Engineer: The target is a DUF1654 domain-containing protein from the Azotobacter group, and the binder is a nanobody, numbered sequentially along its chain.

Target: MSFRAPVISHQNQISSYHRLVRRINHQVLSSPKAMAERQAILAPGPRDYPEDWERLLGEIEESDNVEMTRREDGSIHIRWSWPEQ

Starting binder: QVQLQESGGGLVQPGGSLRLSCAASGFTSDHTTMNWVRQAPGEGREWVSSINNEEPRRYYADSVKGRFTIARDNVKNTLYLLMDSLKSDDTAVYYCARFQLFTLDGRKLGFSWGQGTQVTVSS

The predicted pose of the binder on its target:
């Protein structure tokens, strides 16, 4: 009888970036102030990997509708626009 | 392809009620945050309300809190905005929207809008 162990290490790498993305999306989308002002301050958490954070910043820089400013403490300020139809 | 189609707008007197609907296709709306955004004549777009897919959490702009209710029917893949106690300041085109700051597959920001439905509140 074969033992089926979960594939953990590859999924853990994907999972860490996915956790970061979900946390950041949730922070912004569940904040009435952020949504009303179309801006937010985002920071890496104590459980985020630096490489995941830098990947996220690269994705933000590639966005057409988001302006990003890096802050000296390692956080970022983002401002977005609601796109035209 | 993501498609959103709003309906239910109309002309109503102050104090009246309307229910807006947004039929969604091309994605399962119960797996993403959905939003209502409005645009009054000559103004920019203003966020109105959101519903989150985790523990359905409802959020409202201060200007509509207590008067509007966002809801989702996962069977019909349909988003609703129940508007009560309407005021002239609520006159706008109302859009349902899917907004994701980032996707899990590394795509750019996902903004999907419907065509909008007109709500007019006048005496």
């Amino acid at each position: 009888m074969s033992f089926r162990a979960p594939v953990i290490s590859h999924q853990n790498q994907i999972s860490s970036y996915h956790r970061l993305v979900r946390r950041i999306n949730h922070q912004v989308l569940s904040s009435p102030k952020a949504m009303a002002e179309r801006q937010a301050i985002l920071a890496p958490g104590p459980r985020d990997y630096p490489e995941d954070w830098e990947r996220l910043l690269g994705e933000i820089e590639e966005s057409d509708n988001v302006e990003m400013t890096r802050r000296e403490d390692g956080s970022i300020h983002i401002r977005w626009s609601w796109p035209e139809q | 392809q993501v498609q959103l189609q709003e309906s239910g707008g109309g002309l109503v007197q102050p104090g009246g009620s309307l229910r807006l609907s947004c039929a969604a296709s091309g994605f399962t709306s119960d797996h993403t945050t959905m939003n209502w955004v409005r645009q009054a004549p000559g103004e920019g777009r203003e966020w109105v309300s959101s519903i989150n897919n985790e523990e359905p959490r409802r959020y409202y702009a201060d200007s509509v809190k207590g008067r509007f209710t966002i809801a989702r029917d996962n069977v019909k893949n349909t988003l609703y905005l129940l508007m009560d106690s309407l005021k002239s300041d609520d006159t706008a085109v109302y859009y349902c929207a899917r907004f994701q700051l980032f996707t899990l597959d590394g795509r750019k920001l996902g903004f999907s809008w419907g065509q909008g439905t007109q709500v007019t509140v006048s005496s």

How does it sit?

Analyst: All structures and outcomes here come from computation, not experiment. CDR3 does most of the contacting. Binder Phe99, Leu101, Phe102 and Leu104 lie against the target's helices, and the backbones of 101 and 102 hydrogen-bond to target Asn25. Binder Arg45, Phe111 and Trp113 gather around target Trp82, while framework Trp47 covers target Pro32, Met35 and Ala36.

Engineer: Call the best design so far the parent. Do Thr33 to Phe and Asn35 to Trp improve its affinity?

Analyst: No, predicted affinity drops. In CDR1, Phe33 keeps target Leu29 and adds His26, while Trp35 reaches target Leu29, Met35 and Trp82. Binder Trp113 loses its hydrogen bond to target Pro83, so the added bulk may disturb the fit.

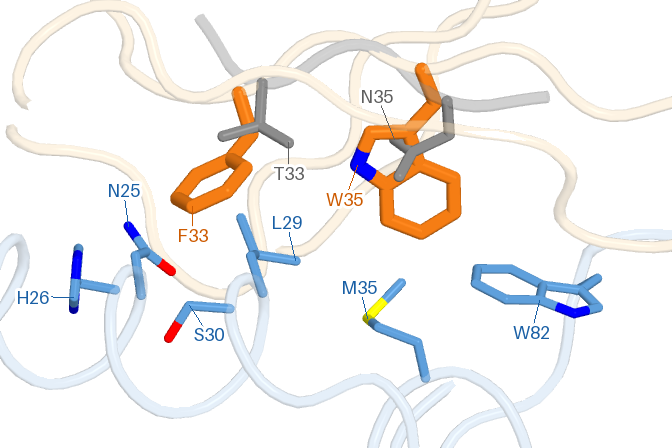
Thr33 to Phe and Asn35 to Trp near target His26, Leu29 and Met35, with old side chains gray, new ones orange and target residues blue. The close-ups each come from a single predicted structure, whose polar contacts are dashed; only those that persist from model to model count as bonds in the text.

Engineer: Does Lys108 to His weaken binding?

Analyst: No, predicted binding is about unchanged. This CDR3 position gives up a salt bridge to target Asp64 and only grazes Ser63, suggesting the bridge contributes little.

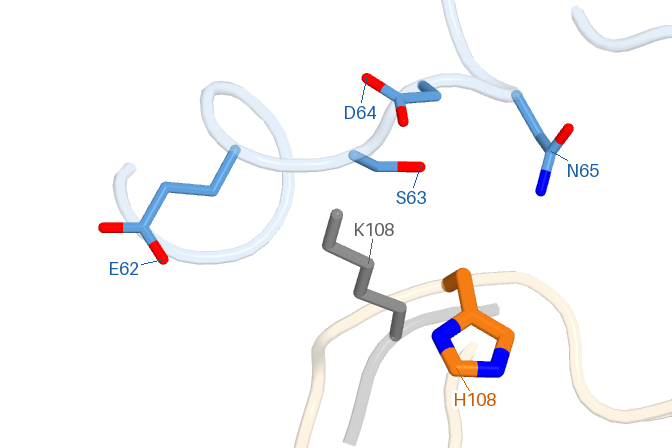
Lys108 to His near target Ser63 and Asp64.

Engineer: Is Asn52 to Gln with Phe111 to Leu an improvement?

Analyst: No, it's modelled as on par. Gln52 in CDR2 gains a hydrogen bond to target His26, and Leu111 meets target Trp82 and Pro83 as phenylalanine does. The starting design remains the parent.

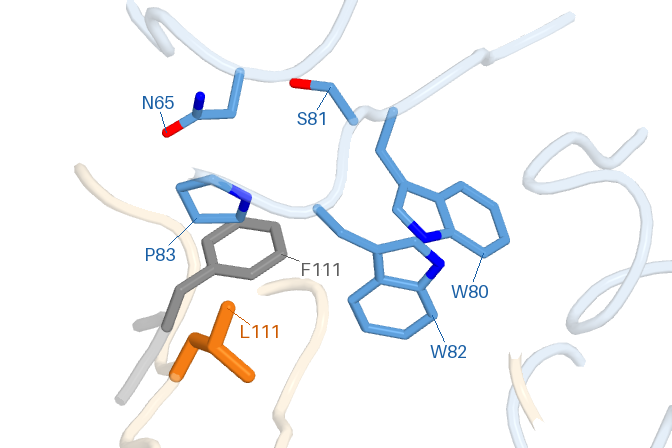
Phe111 to Leu near target Trp82 and Pro83.

Engineer: Do Leu101 to Ile and Phe102 to Val improve affinity?

Analyst: Yes, predicted affinity improves, and both carry forward. Ile101 keeps target Val28 and adds Ile78 and Trp80. Val102 trades target Ile24 for Val21 while retaining Leu56 and Ile60. Both backbone bonds to target Asn25 survive. Beta-branched side chains may fit this hydrophobic surface better, though neither substitution can be credited alone.

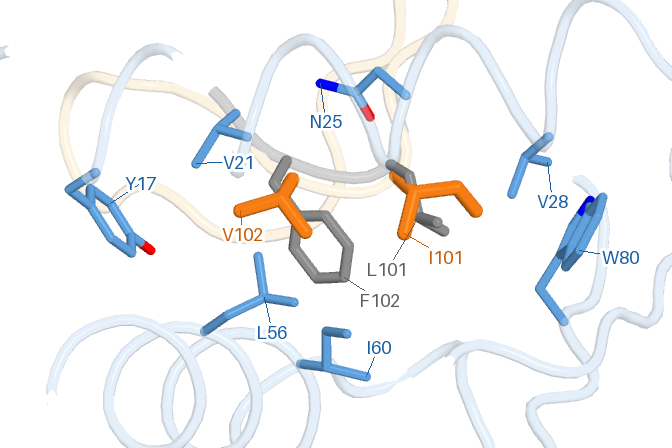
Leu101 to Ile and Phe102 to Val near target Val21, Asn25 and Trp80.

Engineer: Do Glu54 to Val and Phe99 to Met make a weaker binder?

Analyst: Yes, it's predicted to be weaker. Position 54 in CDR2 has no lasting contact either way. Met99 loses the phenylalanine's contact with target Trp80, and binder Ile101 loses target Ile78, so an aromatic ring may fill this site better.

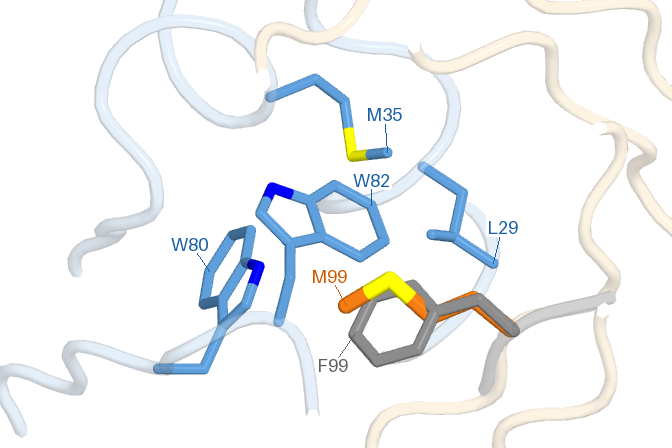
Phe99 to Met near target Leu29, Met35, Trp80 and Trp82.

Engineer: Is Thr33 to Tyr better than the parent?

Analyst: Yes, it's a predicted improvement, and it joins the parent. Threonine lies against target Leu29 alone; tyrosine also rests on His26 and hydrogen-bonds to it. A ring with a polar tip seems to suit that mixed surface. Binder Glu54 also gains a salt bridge to target Arg22.

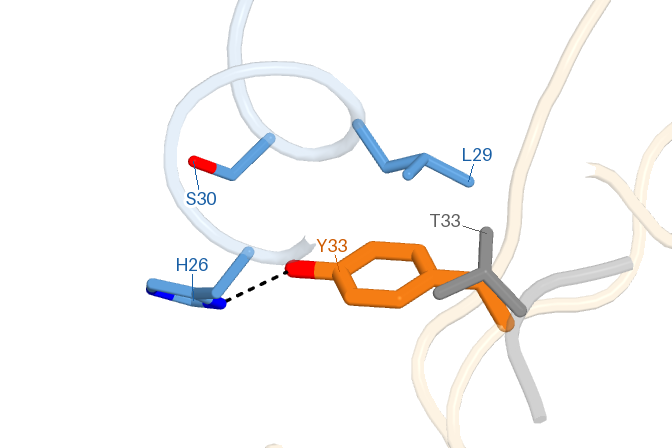
Thr33 to Tyr near target His26, Leu29 and Ser30.

Engineer: Does Arg57 to Asn raise affinity?

Analyst: No, computed affinity is steady. Neither side chain at this CDR2 position holds a contact with the target.

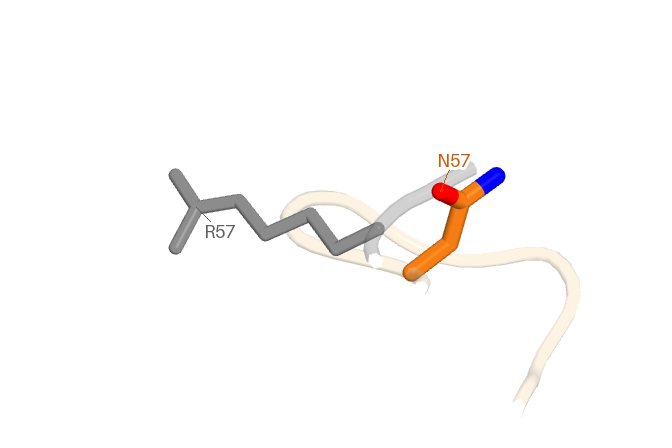
Arg57 to Asn, with no target residue close enough to draw.

Engineer: Does Asn35 to Leu weaken binding?

Analyst: No, expected binding is much the same. Leucine sits against target Met35 and Trp82, where asparagine hardly engages, but binder Tyr33 loses its packing against target His26. The changes may cancel.

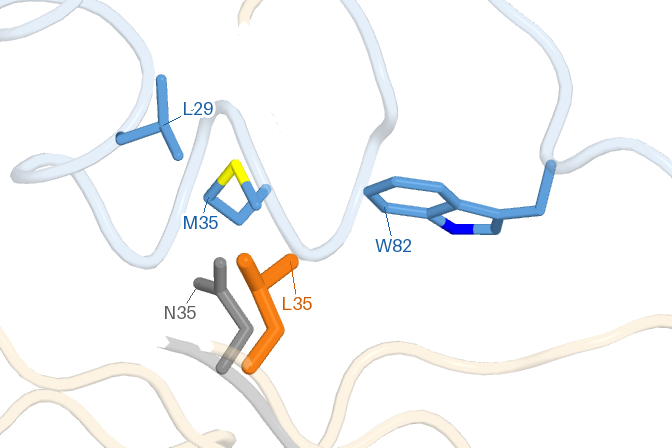
Asn35 to Leu near target Leu29, Met35 and Trp82.

Engineer: Is Tyr33 to Met with Asn35 to Tyr an improvement?

Analyst: No, it's a large predicted setback. Met33 keeps target Leu29 but loses both the packing and the hydrogen bond at His26, while Tyr35 settles against target Leu29 and Met35. The lost ring, crowding at 35, or both could be responsible.

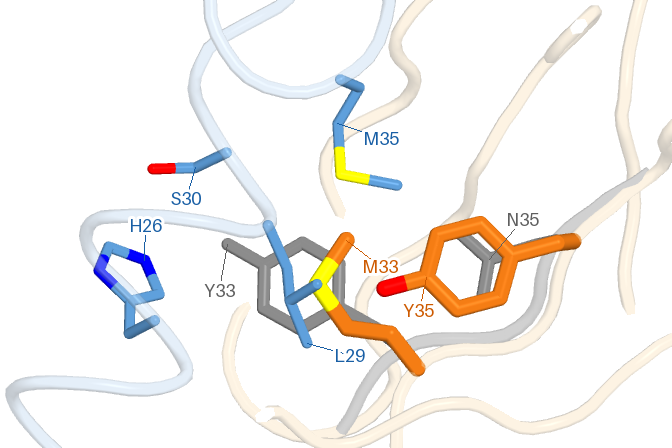
Tyr33 to Met and Asn35 to Tyr near target His26, Leu29 and Met35.

Engineer: Do Phe99 to Trp and Val102 to Ile improve affinity?

Analyst: No, predicted affinity holds steady. Trp99 keeps the phenylalanine's partners and adds target Val28, and Ile102 repeats the valine's contacts. The pair stays aromatic and beta-branched, which may explain the tolerance.

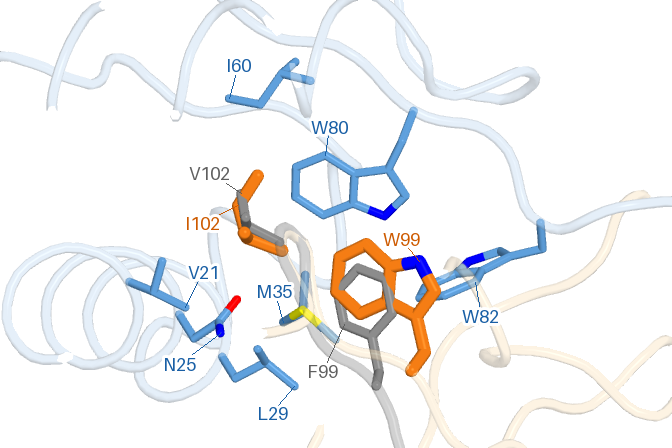
Phe99 to Trp and Val102 to Ile near target Val21, Leu29 and Trp80.

Engineer: Do Val102 to Tyr and Leu104 to Pro weaken binding?

Analyst: Yes, modelled binding is weaker. Tyr102 leaves target Val21, Leu56 and Ile60 for Tyr17 and Glu59. Pro104 keeps target His18 but also loses Val21. Uncovering that hydrophobic patch is a plausible cause, and proline may constrain the loop too.

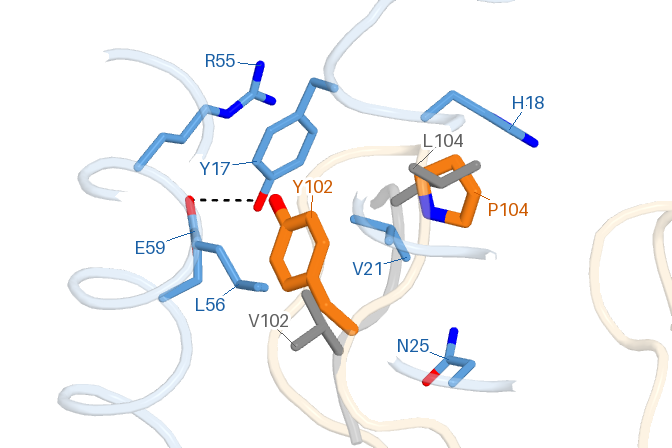
Val102 to Tyr and Leu104 to Pro near target Tyr17, His18, Val21 and Glu59.

Engineer: Is Tyr33 to His an improvement over the parent?

Analyst: No, it's predicted to be on par. Histidine still covers target His26 and Leu29, with its hydrogen bond going to Ser30 instead. Another polar ring apparently serves as well.

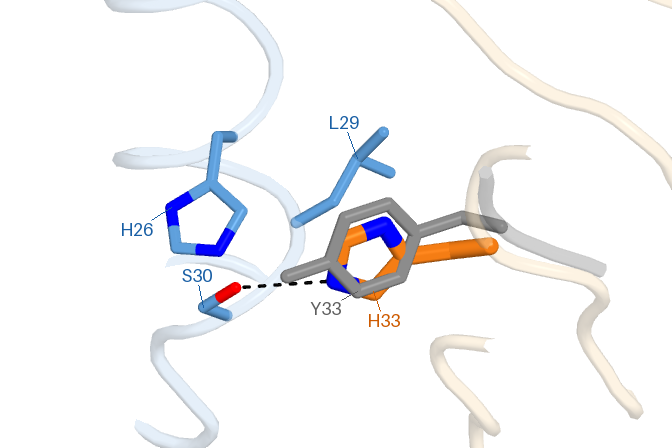
Tyr33 to His near target His26, Leu29 and Ser30.

Engineer: Does Glu54 to Ser improve affinity?

Analyst: No, computed affinity is steady. The salt bridge to target Arg22 disappears, so it probably adds little.

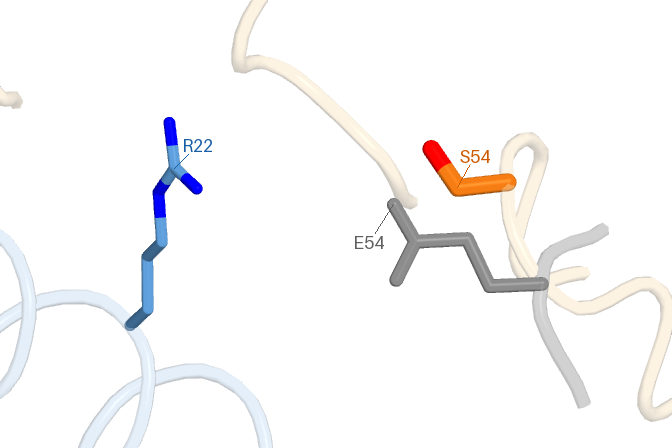
Glu54 to Ser near target Arg22.

Engineer: Do Glu55 to Arg and Tyr59 to Leu weaken binding?

Analyst: No, predicted binding is essentially unchanged. In CDR2, position 55 goes from grazing target His26 to no stable contact, and Leu59 keeps target Ser30 and Pro32. The polar links from binder Tyr33 and Glu54 drop out, so even the Tyr33 hydrogen bond seems dispensable.

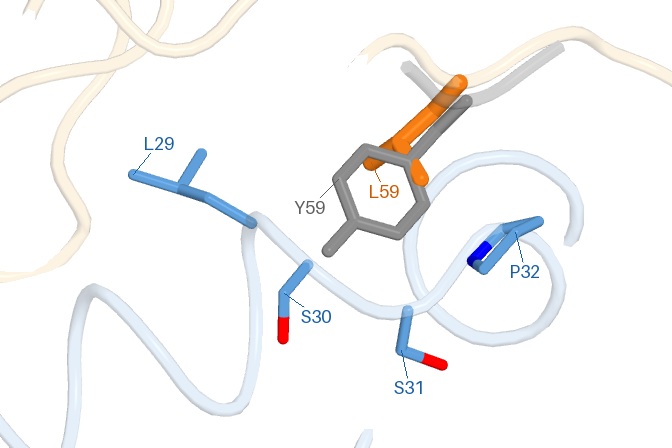
Tyr59 to Leu near target Ser30 and Pro32.

Engineer: Is Glu54 to Trp an improvement?

Analyst: No, it's computed to be level with the parent. Tryptophan gives up the bridge to target Arg22 and merely brushes His26, leaving its large ring mostly unused.

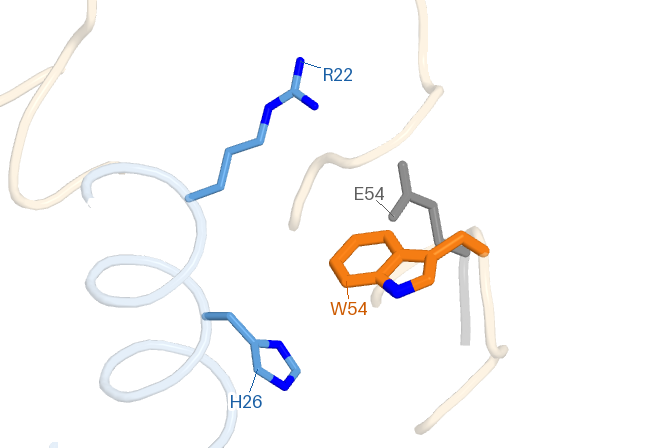
Glu54 to Trp near target Arg22 and His26.

Engineer: Do Thr32 to Glu and Asn52 to Tyr raise affinity?

Analyst: No, expected affinity is steady. Glu32 in CDR1 loses a faint contact with target Arg22. Tyr52 rests on target His26 and hydrogen-bonds to it, while binder Glu54 loses its salt bridge. As with glutamine at 52, the added bond brings no evident gain.

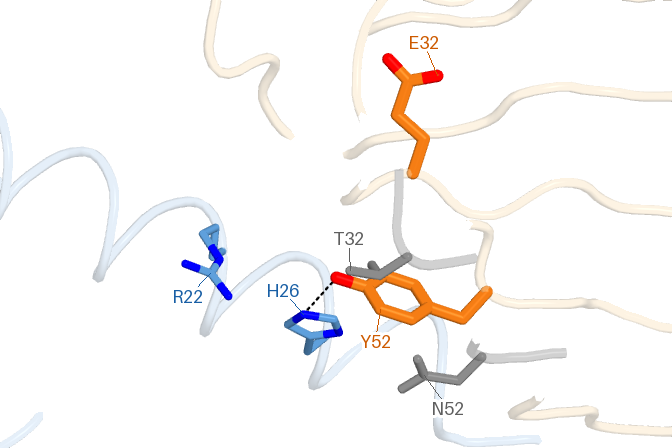
Thr32 to Glu and Asn52 to Tyr near target Arg22 and His26.

Engineer: Do Tyr33 to Ala and Phe99 to Met make a weaker binder?

Analyst: Yes, it's predicted to be far weaker. Ala33 retains target Leu29 but loses His26. Met99 keeps the same partners as phenylalanine, so its contacts show no obvious cost. This step removes two rings, and their shares can't be separated.

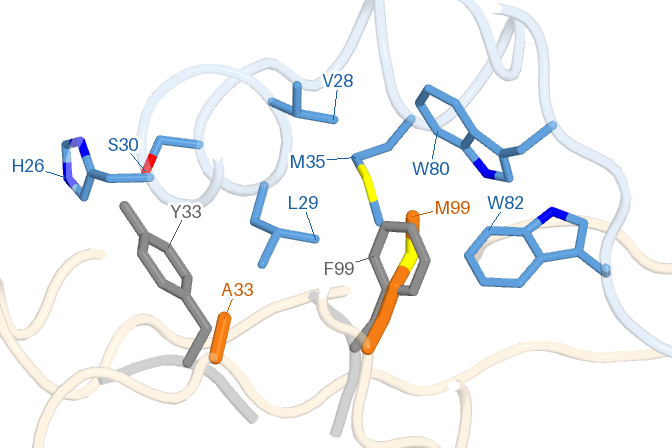
Tyr33 to Ala and Phe99 to Met near target His26, Leu29 and Trp80.

Engineer: Is Lys108 to Leu better than the parent?

Analyst: No, it's a predicted step backward. In this parent, lysine only skims target Glu62, whereas leucine lies against target Glu59, Ile60, Ser63 and Val66. These added contacts don't explain the decline.

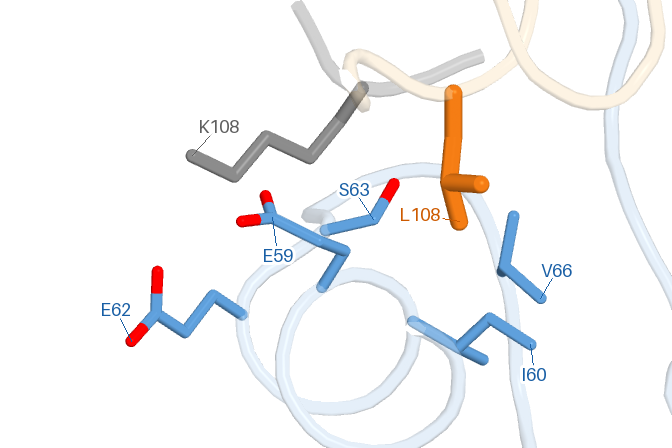
Lys108 to Leu near target Glu59, Ile60, Ser63 and Val66.

Engineer: Do Lys108 to Gly and Leu109 to Met improve affinity?

Analyst: Yes, predicted affinity improves, and both are kept. Gly108 scarcely meets target Glu59, while Met109 retains target Val66 and trades Asn65 for Trp80. Glycine may let CDR3 relax, and flexible methionine may suit the tryptophan ring, but neither is tested alone.

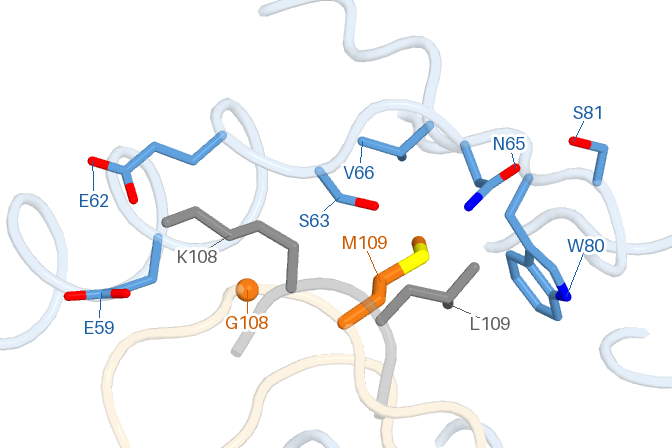
Lys108 to Gly and Leu109 to Met near target Glu59, Val66 and Trp80.

Engineer: Which design is best overall?

Analyst: The one combining Thr33 to Tyr, Leu101 to Ile, Phe102 to Val, Lys108 to Gly and Leu109 to Met. It's predicted to bind far better than the start, with a confidently modelled interface.

Its sequence is: QVQLQESGGGLVQPGGSLRLSCAASGFTSDHTYMNWVRQAPGEGREWVSSINNEEPRRYYADSVKGRFTIARDNVKNTLYLLMDSLKSDDTAVYYCARFQIVTLDGRGMGFSWGQGTQVTVSS

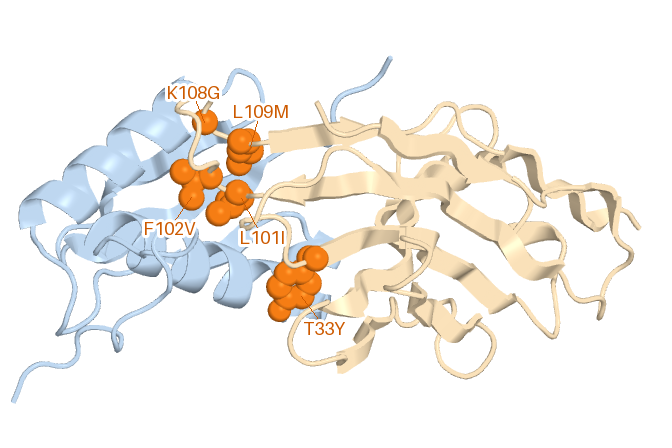
The final complex, with the target pale blue, the binder pale orange and the substituted side chains as orange spheres.

Engineer: What does this target want from a binder?

Analyst: The predictions favor a hydrophobic CDR3: an aromatic ring at 99, beta-branched residues at 101 and 102 with their backbones bonded to target Asn25, leucine at 104, and glycine with methionine at 108 and 109. Binder positions 99, 101 and 109 converge on target Trp80, while binder Arg45, Phe111 and Trp113 surround target Trp82, and binder Trp47 covers target Pro32 and Met35. At binder position 33, they favor a polar ring, tyrosine or histidine, against target His26 and Leu29.

They give little reward for CDR2 substitutions or peripheral salt bridges, and they disfavor leucine at 108. Large aromatics at 35, methionine or alanine at 33, methionine at 99, and tyrosine at 102 with proline at 104 also look worth avoiding, though that evidence comes only from paired substitutions.